A tyrosine on a β-strand, next to a small loop of serine, alanine and glycines, is the landmark of this site. The target is a DUF2190 family protein from unclassified Ottowia, possibly a single domain of it, and the binder is a nanobody. Every structure and outcome here is computed, and none is measured.

Target: MSALIPTVAHRGARNAATIELLDDGPGQAAIHLYESAGGALLAVRKLKKPCGILNAAGQIALQQADEDDLIAAGGDAAHGELVSASGVSVGEGSVTDGAGSGVFKLVSGTTLIAGGVLRLVEPALLG

Starting nanobody: QVQLVESGGGLVQAGGTLKLSCAASGSTSDIAREAWYRQAPGKQRELVASINTADTTYYADSVKGRFTISKDNAENTLYLRMNSLKPEDTAVYYCKADTVEDGTPGPYWGQGTQVTVSS

Backbone model:
């Protein structure tokens, strides 16, 4: 069984719509990091506006905000949500370190320390 | 700041139905996720169900198919409809809101409502 294989142009069109959805609102899009789908909300990583730019493959390269996001509560992050500039959840995925296969990859690993700084591995690609 | 008040608990026979409510007030626009937890005597508090701003839901395996989480955004009220109740569902049920204020997470809890399921 196979799924539709989009062209680069088609992938780019879908991902451009995702960027528009994420940037629609008075705030900034962000990634919310949780221990699990039912676990504690540990940290928020803000994105720039625009929150992403398309690369040559039609993927979103997420643009992390310049200001630091301090980790509010220590814990092990395993679940992430992509949240729009209006506070609406747009999508979710797994969290790993840079060696893992998570949707969101963290520079300093998945064990978060309160008061520490949160960074995604770049390029942080979606789509 | 968010305040949460649960209601709707009580005594019910096994196989019965209850609907819990959680009224939220204060800075409710900062709520990123809402959830129901429960704590039986002598046990740790455990997640029952959660719902996010896109209405994506999660259920603990022990309640899946029997319980339904929902919300009314106009009334800032979270619900838990509990069908086919069993004695092991006996617990204090707590409402939780996960907020984000200026990039900072802040969990808020209600005081709880007792649910007792008799055999």
């Amino acid at each position: 069984m196979s799924a539709l294989i989009p062209t680069v142009a088609h992938r780019g069109a879908r991902n451009a719509a995702t960027i528009e959805l994420l940037d629609d609102g008075p705030g900034q899009a962000a990634i919310h990091l949780y221990e699990s789908a039912g676990g504690a909300l540990l940290a928020v990583r803000k994105l720039k506006k625009p929150c992403g730019i398309l690369n040559a493959a039609g993927q979103i390269a997420l643009q992390q905000a310049d200001e630091d996001d301090l980790i509010a509560a220590g814990g092990d992050a395993a679940h992430g949500e992509l949240v729009s500039a209006s506070g609406v959840s747009v999508g979710e995925g797994s969290v790993t370190d840079g060696a893992g296969s998570g949707v969101f990859k963290l520079v300093s690993g998945t064990t978060l320390i309160a008061g520490g700084v949160l960074r995604l591995v770049e390029p942080a690609l979606l789509g | 700041q968010v305040q949460l008040v649960e209601s709707g608990g009580g005594l019910v026979q096994a196989g019965g139905t209850l609907k819990l409510s959680c009224a939220a007030s204060g800075s409710t626009s900062d709520i990123a996720r809402e959830a129901w937890y429960r704590q039986a005597p002598g046990k740790q508090r455990e997640l029952v169900a959660s719902i996010n701003t896109a209405d994506t839901t999660y259920y603990a395996d022990s309640v899946k198919g029997r319980f339904t989480i929902s919300k009314d955004n106009a009334e800032n009220t979270l619900y838990l409809r509990m069908n086919s109740l069993k004695p092991e569902d006996t617990a204090v049920y707590y409402c939780k809101a996960d907020t984000v204020e200026d990039g900072t997470p802040g969990p808020y809890w209600g005081q709880g409502t007792q649910v007792t399921v008799s055999s």

Numbering runs sequentially along each chain, without an antibody scheme. Each mutant is built from, and compared with, the best design so far, called the working design.

## Positions 54 and 98

What follows from alanine 54 to threonine in CDR2, with aspartate 98 to isoleucine in CDR3? The mutant comes out far behind in the prediction. The original residues rest against target Ser89 and Leu41 respectively, but the mutant cannot be placed reliably. Both new side chains branch near the backbone and may fit poorly, though neither is tested alone.

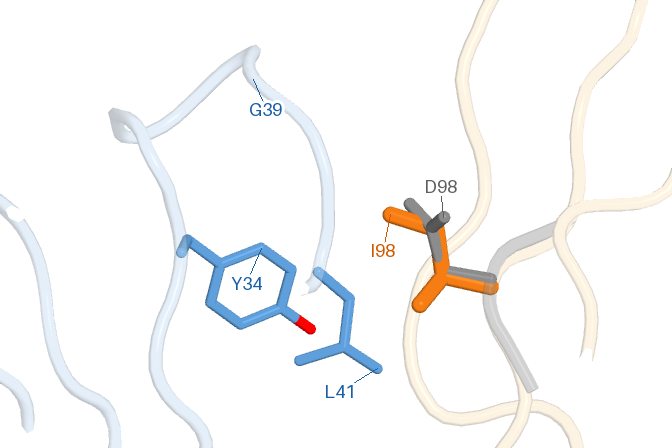
Aspartate 98 to isoleucine, overlaid on the earlier pose near target Tyr34, Gly39 and Leu41, with the old side chain gray, the new orange and the target blue. Only one of the repeated predictions is pictured each time, with dashes for its possible hydrogen bonds; the text counts only contacts that most of the models share.

## Position 58

How does tyrosine 58 to arginine, in CDR2, fare? It is predicted to destabilize the complex greatly. The tyrosine lies against target Ala37, whereas arginine leaves the binding arrangement uncertain. This small, uncharged patch probably offers little to a long, charged side chain.

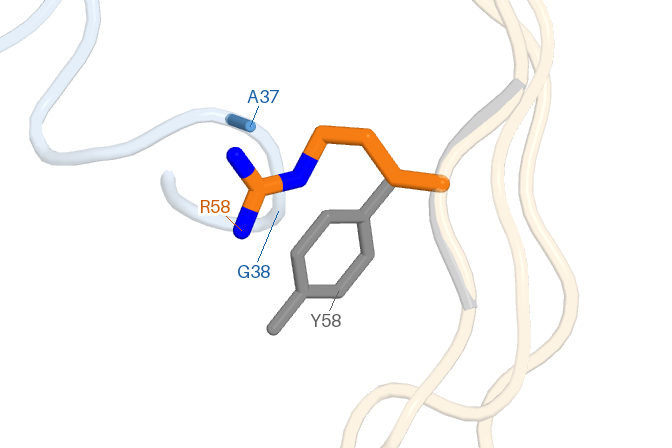
Tyrosine 58 to arginine, overlaid on the earlier pose near target Ala37 and Gly38.

## Positions 55 and 107

What about aspartate 55 to glycine in CDR2, with proline 107 to glutamate in CDR3? The pair comes out ahead in the prediction and enters the working design. Neither position touches the target consistently, before or after, so contacts do not explain the gain.

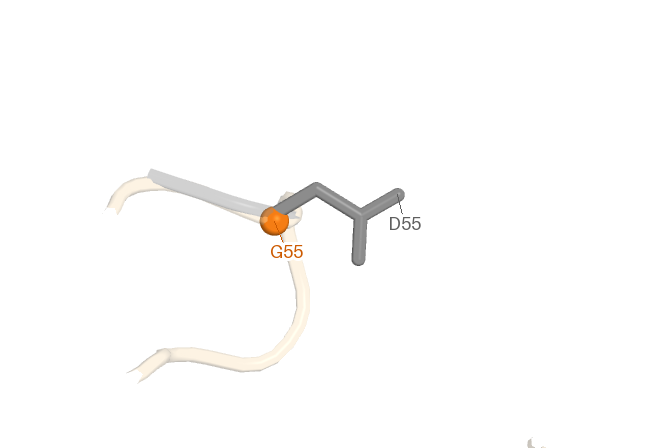
Aspartate 55 to glycine, with no target residue close enough to draw.

## Position 32

What does alanine 32 to phenylalanine do in CDR1? It is predicted to diminish binding sharply. Alanine only grazes target His32 and Tyr34, and with phenylalanine no dependable pose emerges. A light contact need not mean spare room, and the ring may crowd these residues.

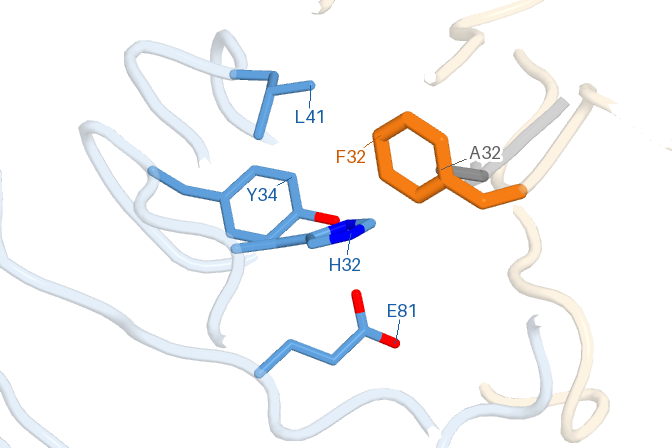
Alanine 32 to phenylalanine near target His32, Tyr34, Leu41 and Glu81.

## Positions 32 and 50

And alanine 32 to tryptophan, with serine 50 to tyrosine in CDR2? This mutant falls far behind in the prediction. Alanine's light touch on target His32 and Tyr34, and serine's on Ala37 and Gly38, give way to an uncertain pose. Crowding at position 32 would fit the phenylalanine result, but the tyrosine may also contribute.

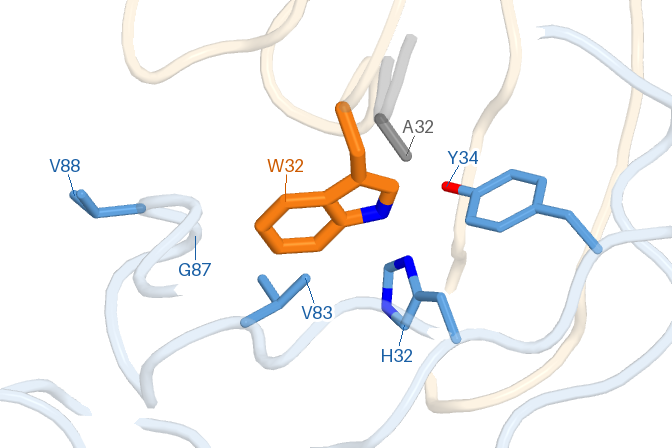
Alanine 32 to tryptophan near target His32, Tyr34, Val83 and Val88.

## Position 33

What comes of arginine 33 to serine in CDR1? A large loss of binding is predicted. Arginine lies against target Tyr34 and hydrogen-bonds to the backbone of Ala37 and Gly39. Serine, apparently too short for either job, merely brushes Tyr34. A new contact between binder Ser50 and target Gly38 does not compensate.

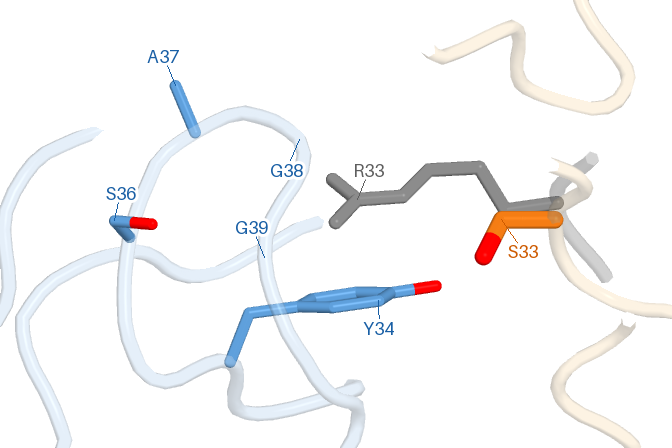
Arginine 33 to serine near target Tyr34, Ala37 and Gly39.

## Positions 55 and 106

What if glycine 55 to aspartate is paired with glycine 106 to aspartate in CDR3? The prediction is about level, and the working design stays. Neither position has a lasting target contact in either form, though binder Pro105 loses touch with target Ala43. Glycine 55 thus seems dispensable, although the second substitution clouds the comparison.

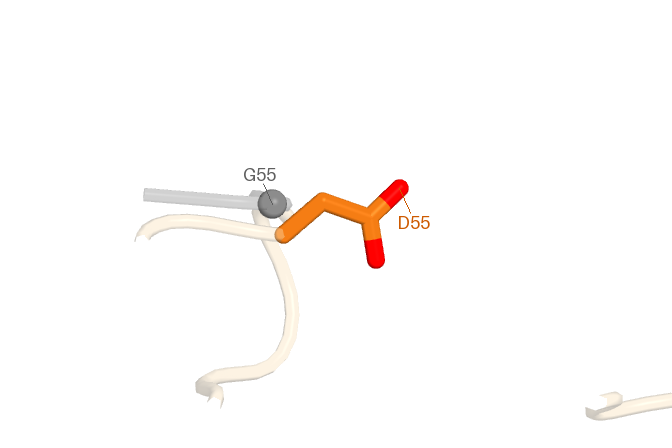
Glycine 55 to aspartate, with no target residue within drawing range.

## Position 54

How does alanine 54 to lysine compare? Predicted binding is essentially unchanged, so alanine stays. Lysine keeps the contact with target Ser89 and adds a salt bridge to Glu92, while binder Ser50 and Asp98 gain hydrogen bonds to the backbone of target Gly38 and Leu41 respectively.

However, binder Asn52 loses its hydrogen bond to target Glu81, Thr53 loses its bond to the Ser89 backbone, and framework Leu47 leaves Gly38. The gains and losses plausibly cancel.

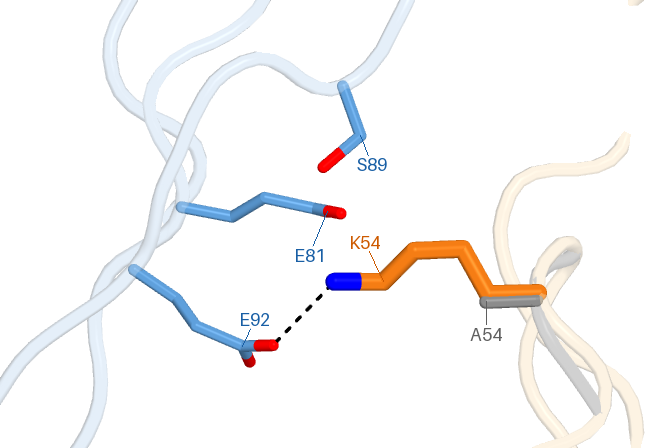
Alanine 54 to lysine near target Glu81, Ser89 and Glu92, with the old binder overlaid on the new pose.

## Positions 33 and 58

What happens with arginine 33 to leucine and tyrosine 58 to leucine? Together they are predicted to destabilize the complex severely. Arginine's hold on target Tyr34, Ala37 and Gly39, and tyrosine's on Ala37 and Gly38, give way to an unresolved pose. Leucine cannot make arginine's hydrogen bonds, but this mutant cannot apportion the loss.

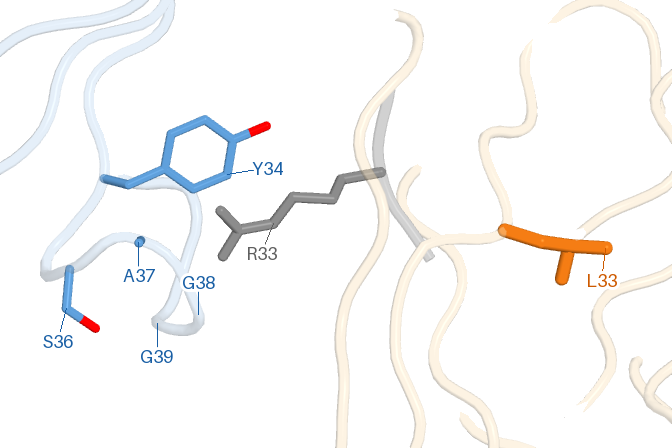
Arginine 33 to leucine, overlaid on the earlier pose near target Tyr34, Ala37 and Gly39.

## Positions 54 and 104

Where does alanine 54 to leucine lead, alongside threonine 104 to arginine in CDR3? The mutant lands far behind in the prediction. Leucine adds target Val88 to alanine's Ser89 contact, and position 104 still only skims Leu70. Binder Arg33 gains a salt bridge to target Glu81, while Pro105 loses Ala43. These shifts do not explain so large a drop.

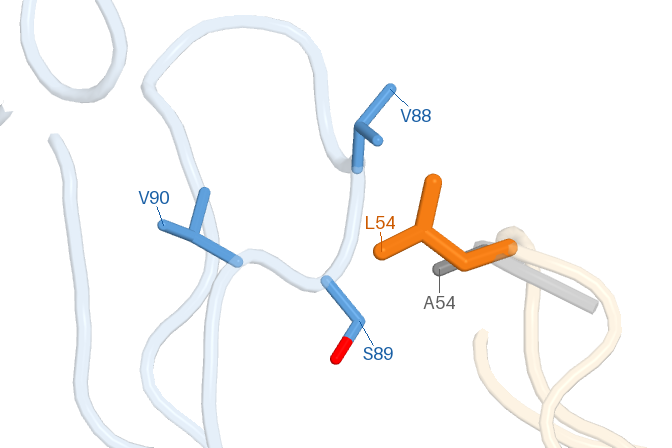
Alanine 54 to leucine near target Val88, Ser89 and Val90.

## Position 103

What is the effect of glycine 103 to phenylalanine in CDR3? It is predicted to boost binding and joins the working design. Glycine hardly reaches target Val44 and Leu70, whereas the ring settles against Gln28, Ala30, Val44 and Lys46. It probably covers exposed nonpolar surface, including the hydrocarbon stems of the glutamine and lysine.

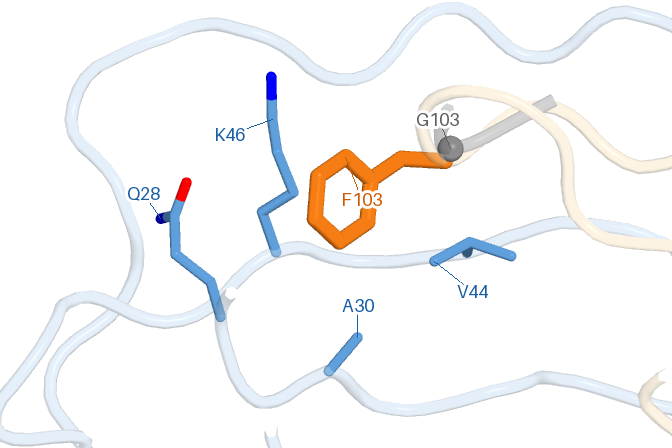
Glycine 103 to phenylalanine near target Gln28, Ala30, Val44 and Lys46.

## Positions 30 and 58

How do aspartate 30 to isoleucine in CDR1 and tyrosine 58 to leucine fare together? They are predicted to stabilize the complex, and both are kept. Position 30 makes no consistent target contact either way. Tyrosine sits against target Gly38 in the working design, while leucine meets Ala37, whose methyl group may suit it. Neither substitution can be credited alone.

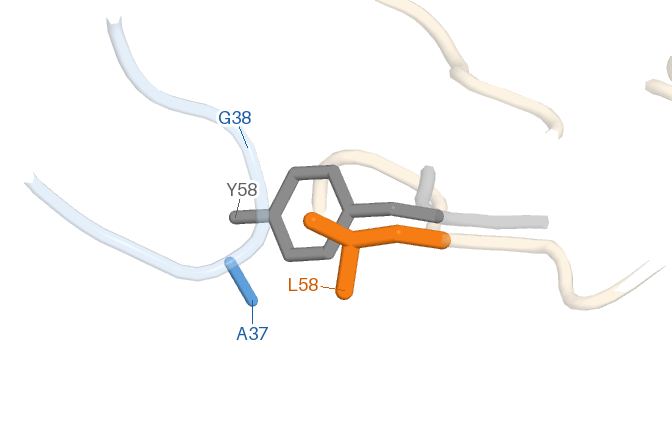
Tyrosine 58 to leucine near target Ala37 and Gly38.

## Positions 52 and 58

What about asparagine 52 to serine with leucine 58 to phenylalanine, both in CDR2? The pair comes out behind in the prediction. Asparagine hydrogen-bonds to target Glu81 and Ser89, but the shorter serine only grazes Glu81. Phenylalanine meets Gly38 instead of Ala37, and binder Ala54 loses Ser89. The missing hydrogen bonds are a plausible cause, though the ring may share responsibility.

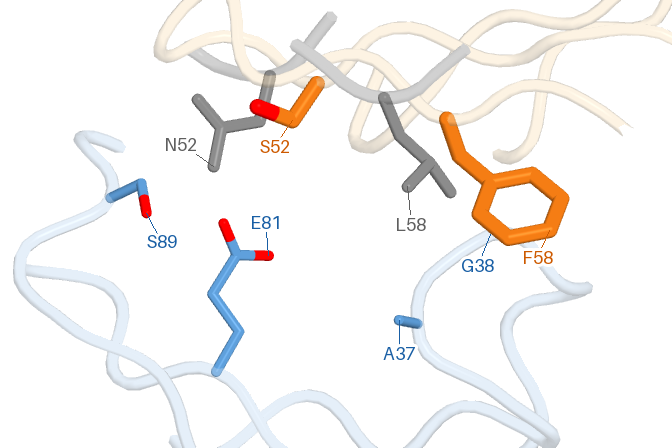
Asparagine 52 to serine and leucine 58 to phenylalanine near target Ala37, Gly38, Glu81 and Ser89.

## Position 33 again

What does arginine 33 to leucine do by itself? It is predicted to diminish binding greatly. Arginine's contact with target Tyr34 and bonds to the Ala37 and Gly39 backbone are replaced by no trustworthy pose. Taken with serine, this suggests the position needs both reach and hydrogen-bond donors. This substitution could also account for the earlier double-leucine result.

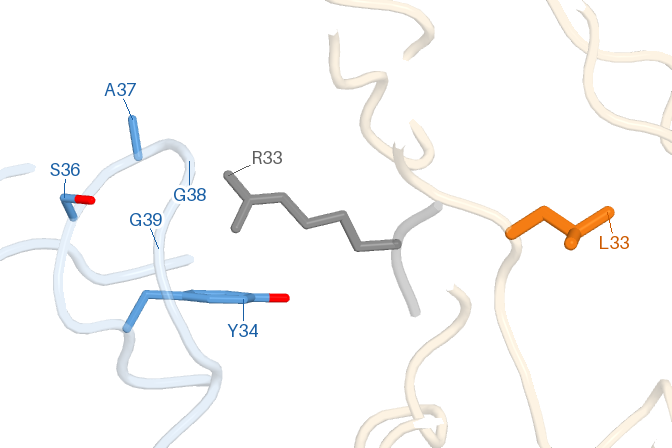
Arginine 33 to leucine alone, overlaid on the earlier pose near target Tyr34, Ala37 and Gly39.

## Position 100

How does valine 100 to serine, in CDR3, turn out? It is predicted to destabilize the complex, and valine stays. Valine nestles against target His32 and Val44, which serine scarcely reaches. Losing this nonpolar contact likely outweighs a new one between binder Pro105 and target Leu42.

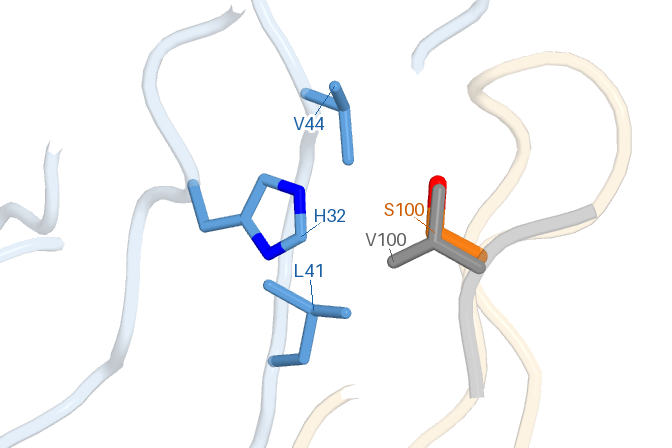
Valine 100 to serine near target His32, Leu41 and Val44.

## What the target favors

The best design comes out far ahead of the start in the prediction, with a confidently modelled interface. It carries aspartate 30 to isoleucine, aspartate 55 to glycine, tyrosine 58 to leucine, glycine 103 to phenylalanine and proline 107 to glutamate.

Final nanobody: QVQLVESGGGLVQAGGTLKLSCAASGSTSIIAREAWYRQAPGKQRELVASINTAGTTLYADSVKGRFTISKDNAENTLYLRMNSLKPEDTAVYYCKADTVEDFTPGEYWGQGTQVTVSS

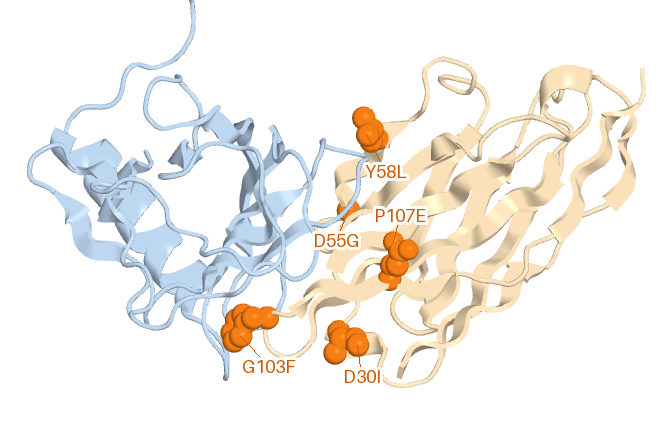
The final complex, with the target pale blue, the binder pale orange and side chains that differ from the start as orange spheres.

The predictions favor arginine at binder position 33, lying along target Tyr34 and bonding to the neighboring loop's backbone. They favor nonpolar CDR3 side chains over the target's strands: Val100 against His32 and Val44, and Phe103 across Gln28, Ala30, Val44 and Lys46. Binder Pro105 and Asp98 also cover target Leu41, though neither is varied alone.

In CDR2, with less certainty, they favor Asn52 as a hydrogen-bond partner for target Glu81 and Ser89, and an uncharged side chain such as Leu58 beside Ala37. They disfavor large rings at binder position 32, serine or leucine at 33, arginine at 58 and serine at 100. An added salt bridge is no guarantee of better predicted binding.